The target is a periplasmic mercury ion-binding protein from Psychromonas, or possibly one domain of it. The site on it combined the loop residues threonine, cysteine and proline with an adjoining helix and a nearby stretch bearing an exposed phenylalanine. The binder was a nanobody (VHH), and both chains are numbered sequentially, not by an antibody scheme.

Target sequence: MKKIFIILSLLMMANISLAAEQTVSLNVPTMTCPVCPFTVEKALKGVDGVISADVSFVGKMAKVTFDDQKITAAALTAATKNAGYPSTLKN

Starting nanobody: QVQLVESGGGLVQAGGSLRLSCAASGRTFSDYAVGWFRQAPGKERESVAAIDWDGGGPHYADSVKGRFTISRDNSKNTVYLQMNSLKPEDTAVYYCAADAVESEDSSKAYYYWGQGTQVTVSS

Computed backbone of the complex, before any changes:
């Protein structure tokens, strides 16, 4: 009885994870130094639920893929702001 | 004003090594953060490595960690990128850039870019 219930719970979690990824772009206009993109990348990758962060120094932006069951885009803008790099979602 | 000149690029076989140099004229690098960037054909220019003006860092892109080392020699006003275990994927024009801080107002920060040096890694 308990073993069957555990197996069903794992199957439901696996199905949910297939639909969970979202990718957004953040504008990060204050990345004005050669070190800045590494600081932004570290801040974003430090958020639990972030899968990848691709930071463009020239474009002043970050493209972030995350588990939208764990976090929202607000967690991403908060992370960059707390690192000293306020950001906004790109429309 | 600062002028940046990259050198040390060339053709190298996979697994080989190159050392790039970024020489500055005018002011010394002790006042600047310096970074290396690269641009492969058809791709956006990307960050490779950087070192802060006070020696903070160094920082590396994940794709080059353990293979590349950034360093600087303030007596020669030069920043180096030692590139080991080169891969064909490292083929690009490499640029150095320096942040010129004229004031604490970040809205007026300048970048100085070098002209670039070609690195080609054959398989």
């Amino acid at each position: 009885m308990k073993k069957i219930f555990i197996i069903l719970s794992l199957l439901m979690m696996a199905n949910i994870s297939l639909a969970a990824e979202q990718t957004v772009s953040l504008n990060v206009p204050t990345m004005t130094c050669p070190v800045c993109p590494f600081t932004v990348e570290k801040a974003l990758k430090g958020v639990d639920g972030v899968i990848s962060a691709d930071v463009s120094f020239v474009g002043k932006m970050a493209k972030v893929t995350f588990d939208d069951q764990k976090i929202t885009a607000a967690a991403l803008t908060a992370a960059t702001k707390n690192a000293g790099y306020p950001s906004t979602l790109k429309n | 004003q600062v002028q940046l000149v990259e050198s040390g690029g060339g053709l190298v076989q996979a697994g080989g090594s190159l050392r790039l140099s970024c020489a500055a004229s005018g002011r010394t690098f002790s006042d600047y953060a310096v970074g290396w960037f690269r641009q492969a054909p058809g791709k956006e220019r990307e960050s490779v490595a950087a070192i802060d003006w006070d020696g903070g860092g160094p920082h590396y892109a994940d794709s080059v960690k353990g293979r590349f080392t950034i360093s600087r020699d303030n007596s020669k006003n030069t920043v180096y990128l030692q590139m080991n275990s080169l891969k064909p994927e490292d083929t690009a024009v490499y640029y150095c850039a320096a942040d010129a801080v004229e004031s604490e107002d970040s809205s007026k920060a300048y970048y100085y870019w070098g002209q670039g040096t070609q690195v080609t890694v054959s398989s």

In the starting model, the nanobody's Phe37, Asp99 and Tyr111 lay against the target's Pro34, and its Phe37, Tyr111 and Trp113 against the target's Phe57. In CDR2, Ala50 and His59 covered the target's Val35 and Phe38, while framework Asp62 formed a salt bridge with the target's Lys45. All structures were computed, and every effect came from comparing predicted interfaces, not from measurement. Each step edited the best design so far and was judged against it.

Step 1 put leucine in place of Gly35, valine in place of Ala50, leucine in place of Asp99 and serine in place of Tyr111, and came out behind in the prediction. All four nanobody positions had bordered the target's Pro34, and Tyr111 had hydrogen-bonded to the backbone of the target's Thr32 and Cys33. The variant had no reliable placement, so crowding around the proline and loss of the aromatic ring were only possible explanations.

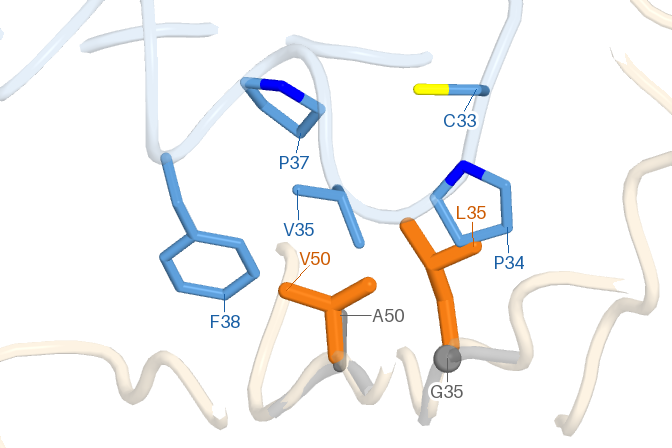
Valine in place of Ala50 and leucine in place of Gly35, overlaid on the earlier pose near target Pro34, Val35 and Phe38, with old side chains gray, new ones orange and target residues blue. The close-ups each come from a single predicted structure, whose polar contacts are dashed; the description keeps to bonds found in a majority of the models.

In step 2, histidine in place of Val34 and tryptophan in place of Ala50 were predicted to be damaging. The methyl group of Ala50 had rested against the target's Pro34, Val35 and Phe38, whereas Val34 had only grazed the proline. An indole may have been too large for that space, although the model gave no dependable arrangement to confirm it.

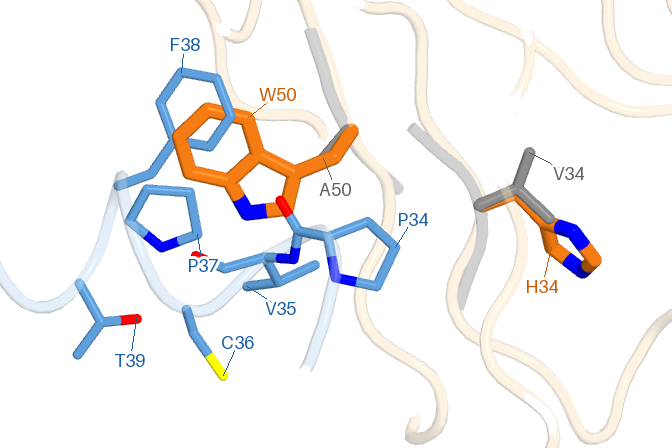
Tryptophan in place of Ala50 and histidine in place of Val34, overlaid on the earlier pose beside target Pro34, Val35 and Phe38.

Step 3 combined methionine in place of Ala97 with serine in place of Asp99, a pairing predicted to be deleterious. In CDR3, Ala97 had sat at the edge of the target's Pro34, and Asp99 against its Cys33 and Pro34. With the complex now uncertain, the effects of lengthening one side chain and shortening the other could not be separated.

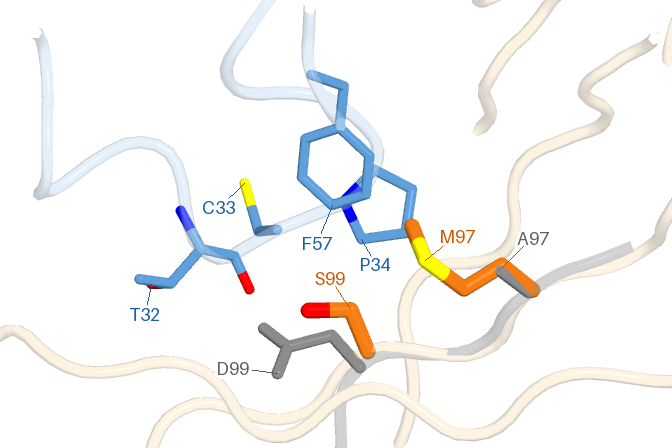
Serine in place of Asp99 and methionine in place of Ala97, overlaid on the earlier pose near target Cys33 and Pro34.

Step 4 introduced threonine in place of Glu102, tyrosine in place of Glu104, serine in place of Asp105 and phenylalanine in place of Tyr111. It fell behind in the prediction, and its binding geometry was unresolved. The three acidic residues had made no lasting contact, while Tyr111 gave up its hydrogen-bonding hydroxyl. Either that loss or a change in the shape and charge of CDR3 could have contributed.

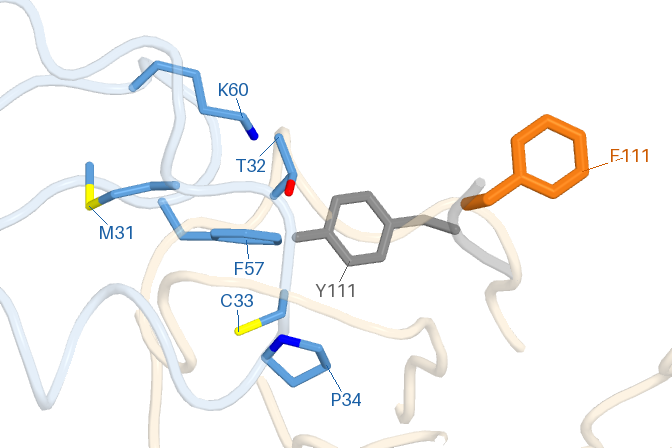
Phenylalanine in place of Tyr111, overlaid on the earlier pose among target Thr32, Cys33, Pro34 and Phe57.

Phenylalanine in place of Ala50 and glycine in place of Asp99, tested in step 5, were predicted to be damaging. No trustworthy complex emerged. The ring may have overfilled the space between the nanobody and the target's Pro34, Val35 and Phe38, and glycine left no side chain to meet the target's Cys33.

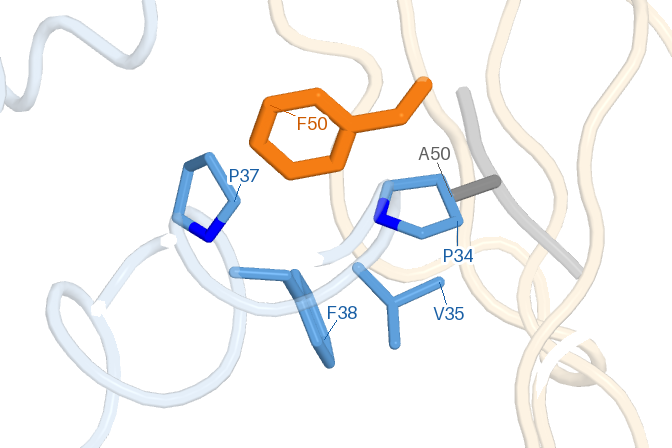
Phenylalanine in place of Ala50, with target Pro34, Val35 and Phe38.

Step 6 paired serine in place of Ala33 with serine in place of Asp99 and came out ahead in the prediction. Both edits were carried forward. Ser33, like the alanine, only brushed the target's Pro34 and Val35, and Ser99 kept the contact with Cys33 but lost that with Pro34. Removing a charge from beside this uncharged patch may have helped. Because step 3 also contained Ser99, its setback probably reflected Met97 or the absence of Ser33.

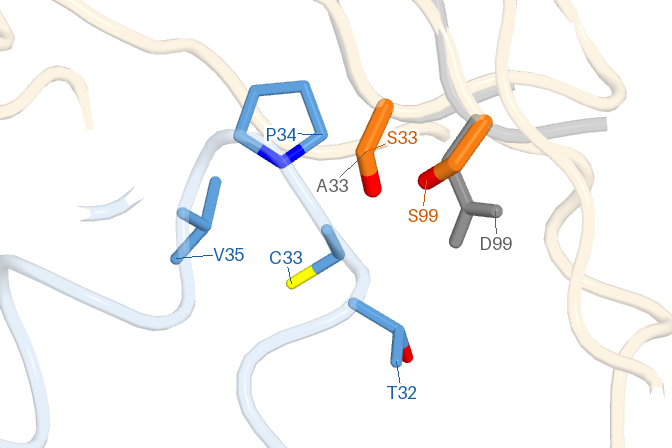
Serine in place of both Asp99 and Ala33, near target Cys33, Pro34 and Val35.

In step 7, serine in place of Ala50 and asparagine in place of Asp52 were predicted to be strongly deleterious. Asp52 by then had only a marginal contact with the target's Val35, but Ala50 still met three nonpolar target residues. A hydroxyl there could have been buried without a partner, though the model could not place this variant with confidence.

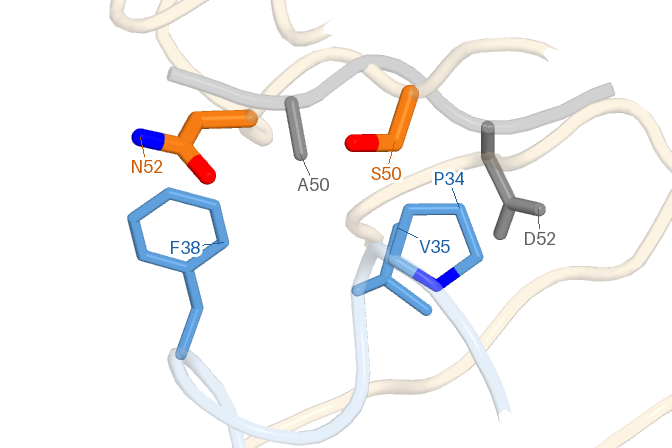
Serine in place of Ala50 and asparagine in place of Asp52, beside target Pro34, Val35 and Phe38.

Step 8, with histidine in place of Ser33 and methionine in place of Ile51, came out behind in the prediction. Both original residues had lain at the fringe of the target's Val35, and no well-defined complex remained. The imidazole may have needed more room than was available, or methionine may have altered the support for CDR2.

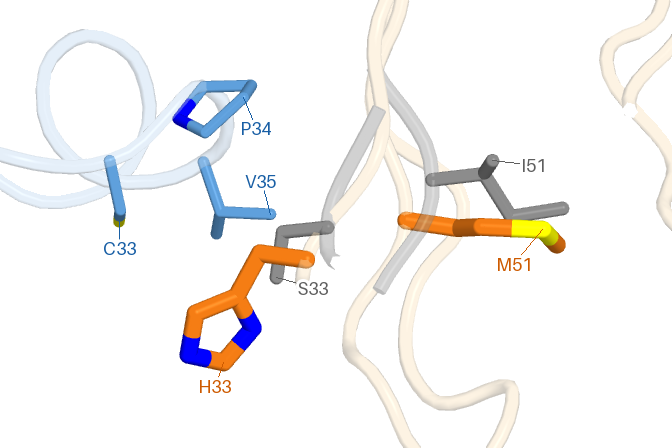
Histidine in place of Ser33 and methionine in place of Ile51, near target Cys33, Pro34 and Val35.

Step 9 brought alanine in place of Val34 and histidine in place of Ala50, which were predicted to be severely damaging. The nanobody's position became uncertain. Histidine set a bulky, polar ring where a methyl had met the target's Pro34, Val35 and Phe38, and shortening Val34, a position that usually faces the nanobody's core, may have added to the cost.

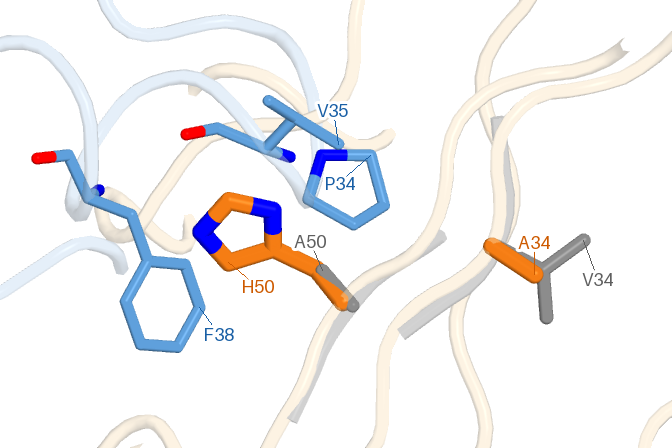
Histidine in place of Ala50 and alanine in place of Val34, overlaid on the earlier pose by target Pro34, Val35 and Phe38.

Step 10 used isoleucine in place of Val34, leucine in place of Ala50, tyrosine in place of Ala98 and glutamine in place of Tyr111. The prediction put it far behind, without a credible binding arrangement. Tyr111 had by then only skimmed the target's Thr32 and Lys60. The other three edits all added bulk around the target's Pro34, suggesting that greater hydrophobicity did not compensate for a poor fit.

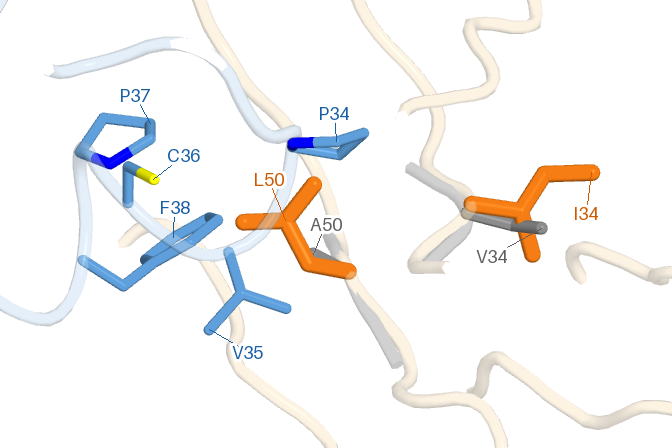
Leucine in place of Ala50 and isoleucine in place of Val34, overlaid on the earlier pose near target Pro34, Val35 and Phe38.

Aspartate in place of Gly35 and valine in place of Ile51, in step 11, were predicted to be highly deleterious. Gly35 had lightly contacted the target's Pro34, and Ile51 its Val35. The variant could not be reliably positioned. As with leucine in step 1, a side chain at nanobody position 35 may have taken space that the proline needed, here adding a charge as well.

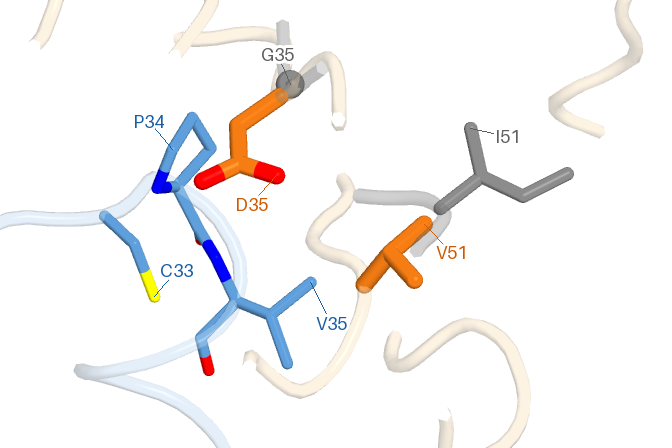
Aspartate in place of Gly35 and valine in place of Ile51, overlaid on the earlier pose beside target Pro34 and Val35.

Step 12 placed arginine in place of Ile51 and proline in place of Ser106, and trailed in the prediction. Arg51 retained the faint contact with the target's Val35, and Pro106 just reached the target's Thr32, where serine had made no consistent contact. These small differences did not explain the outcome.

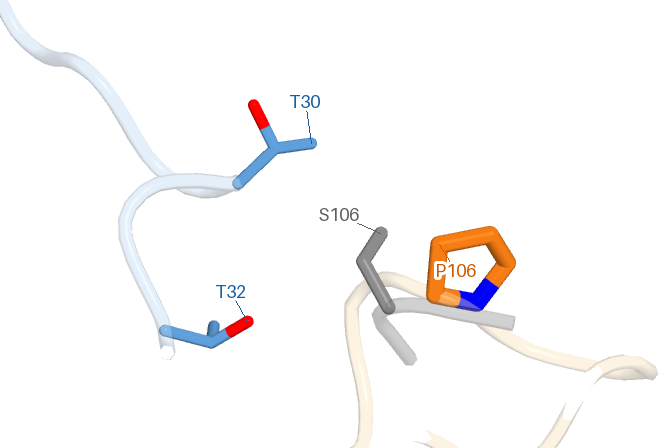
Proline in place of Ser106, near target Thr30 and Thr32.

Step 13 had alanine in place of Val34 and glycine in place of each of Ala50, Asp52 and Ser99. It came out far behind in the prediction, with no settled complex. The edits removed the side chains that had met the target's Cys33, Pro34, Val35 and Phe38, and probably loosened the loops. Making room was therefore not sufficient in this combination.

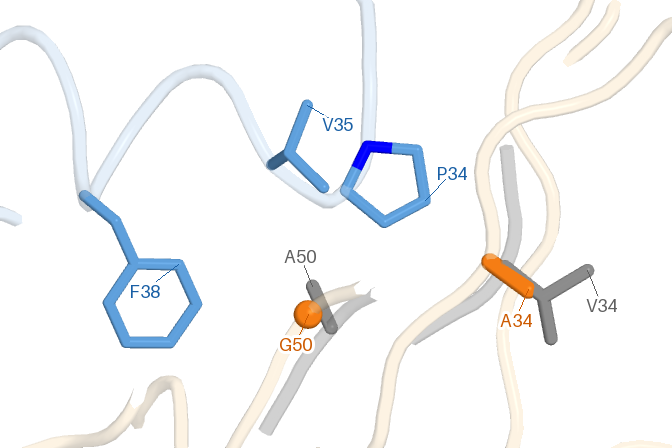
Glycine in place of Ala50 and alanine in place of Val34, with target Pro34, Val35 and Phe38.

In step 14, asparagine in place of Ser99 and tryptophan in place of Tyr111 were predicted to be damaging. Ser99 had rested on the target's Cys33, and Tyr111 had loosely bordered its Thr32 and Lys60. Two larger side chains may have crowded the same target loop, but the modelled complex was too uncertain to show this.

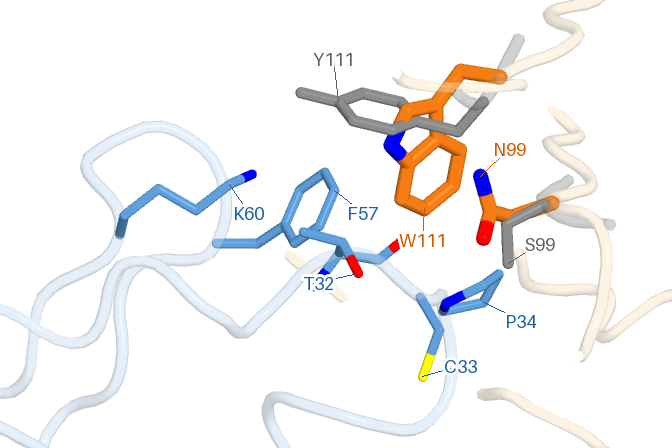
Tryptophan in place of Tyr111 and asparagine in place of Ser99, near target Thr32, Cys33 and Phe57.

Step 15 introduced histidine in place of Ser106 and serine in place of Ala109, which were predicted to be advantageous and were retained. Unlike the serine it replaced, His106 lay against the target's Thr30 and Tyr85, and its backbone hydrogen-bonded to the target's Thr32. Ser109 remained at the margin of Thr32, and the nanobody's Asp52 regained its packing on the target's Val35. The broader CDR3 contact was a plausible source of the gain.

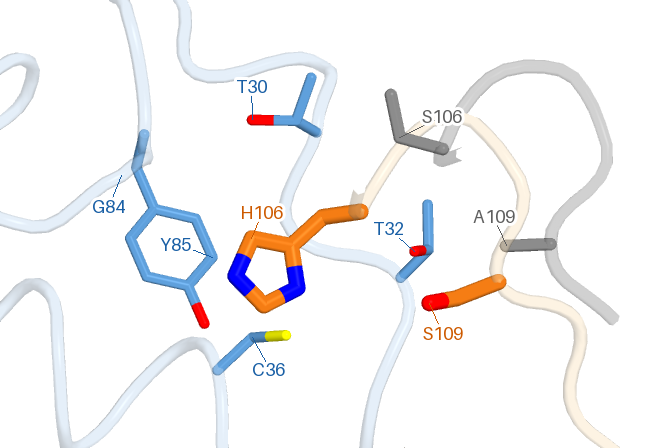
Histidine in place of Ser106 and serine in place of Ala109, with the old binder overlaid on the new pose near target Thr30, Thr32 and Tyr85.

Step 16 combined leucine in place of Gly35 with arginine in place of His59, and was predicted to be strongly deleterious. His59 had covered the target's Val35 and Phe38, a surface likely better suited to a flat ring than to a long, charged chain. Leucine again added bulk beside the target's Pro34. No dependable structure was obtained to distinguish the two effects.

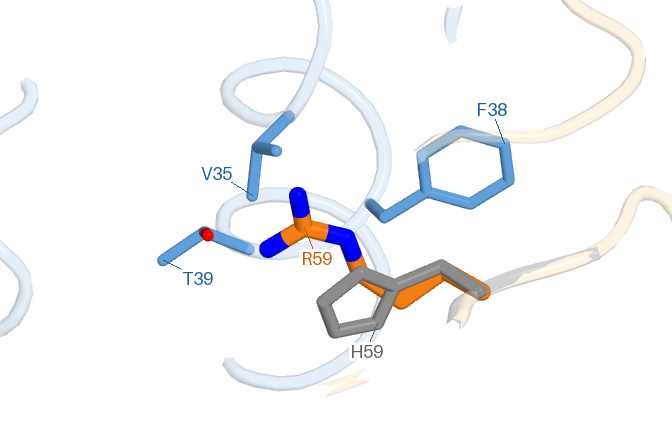
Arginine in place of His59, overlaid on the earlier pose by target Val35, Phe38 and Thr39.

Step 17 comprised asparagine in place of His59, proline in place of Ala98, aspartate in place of His106 and arginine in place of Tyr110. It finished far behind in the prediction, and its placement was unclear. The rings that had met the target's Val35 and Phe38 on one side, and Thr30 and Tyr85 on the other, were both gone. Proline may also have distorted the base of CDR3, while Tyr110 had had no persistent contact to lose.

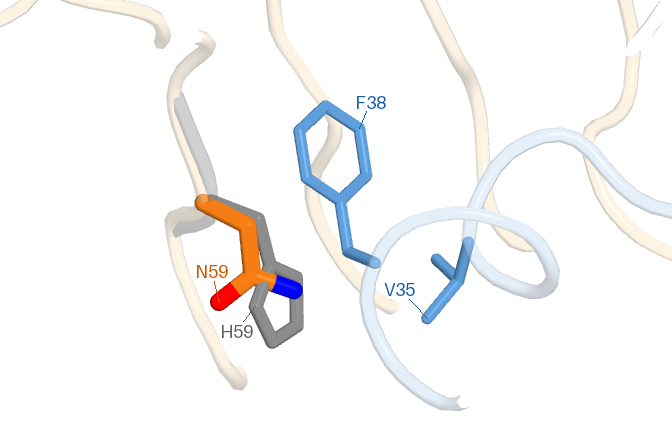
Asparagine in place of His59, overlaid on the earlier pose beside target Val35 and Phe38.

Glycine in place of Ala98 and phenylalanine in place of Tyr111, in step 18, were predicted to be beneficial and were carried forward. Tyr111 had been lying against the target's Thr32 and Phe57, whereas Phe111 met its Cys33, Pro34 and Phe57, a more nonpolar set suited to a ring without a hydroxyl. Gly98 stayed at the edge of the proline, and His106 lost contact with the target's Tyr85. The contrast with step 4 suggested that the value of Phe111 depended on the residues around it.

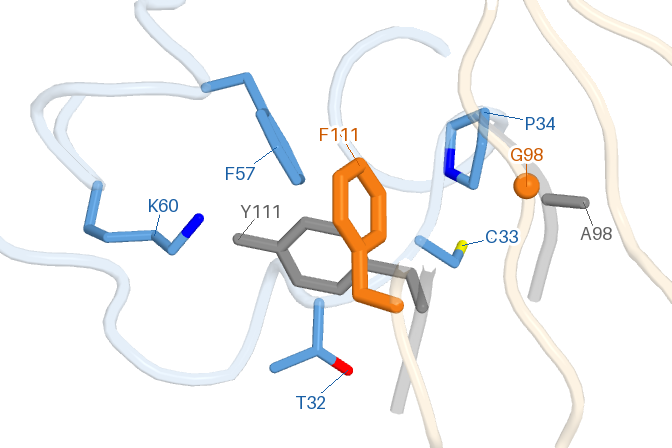
Phenylalanine in place of Tyr111 and glycine in place of Ala98, among target Thr32, Cys33, Pro34 and Phe57.

Step 19 put tyrosine in place of Phe29, leucine in place of Asp31, glutamate in place of Ser103 and serine in place of His106. It came out ahead in the prediction and was kept. None of these positions held a steady contact before or after, including His106, which no longer engaged the target consistently. However, the nanobody's Tyr32 and Ser33 now packed against the target's Cys33, and Ser33 hydrogen-bonded to the backbone of the target's Val35. The benefit was probably indirect, through a repositioning of CDR1.

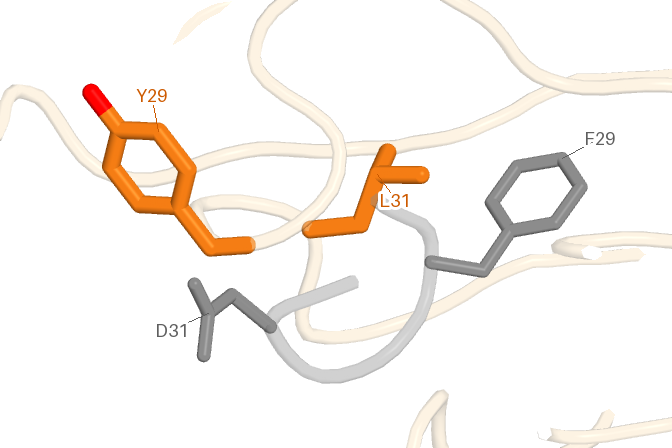
Tyrosine in place of Phe29 and leucine in place of Asp31, with the old binder overlaid on the new pose and no target residue near enough to draw.

The design from step 19 was the best overall, with a confidently modelled interface, and came out far ahead of the start in the prediction. It differed by Tyr29, Leu31, Ser33, Gly98, Ser99, Glu103, Ser109 and Phe111, position 106 having returned to serine.

Final nanobody: QVQLVESGGGLVQAGGSLRLSCAASGRTYSLYSVGWFRQAPGKERESVAAIDWDGGGPHYADSVKGRFTISRDNSKNTVYLQMNSLKPEDTAVYYCAGSAVEEEDSSKSYFYWGQGTQVTVSS

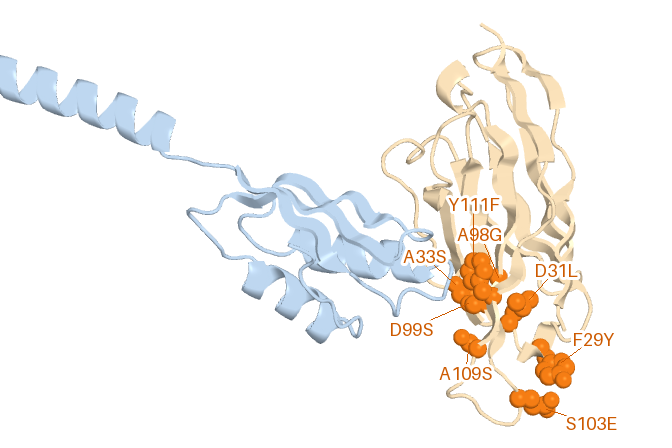
The final complex, with the target pale blue, the nanobody pale orange and side chains that differ from the start as orange spheres.

The predictions favored a close fit around the target's Cys33, Pro34, Val35, Phe38 and Phe57. On the nanobody, the aromatic Phe37, Phe111 and Trp113 gathered on Phe57, with the first two also covering Pro34. Small, neutral serines at nanobody positions 33 and 99 met the target's Cys33, as did Tyr32. Ala50, His59 and Ser47 covered the target's helix at Phe38. Polar contacts ran along the rim, from the nanobody's Glu44, His59 and Asp62 to the target's Ser56, Lys42 and Lys45 respectively, although Asp62 also lay near the target's like-charged Glu41.

The predictions favored keeping the nanobody's Gly35, Ala50, Ile51 and His59, since every variant that replaced one fell behind. At position 50, this held for larger, smaller and more polar residues alike. They also favored avoiding added bulk or charge beside the target's Pro34, and using a phenylalanine-sized ring at nanobody position 111. Because every step changed several residues, these preferences were inferred from combinations and were not established for any single edit.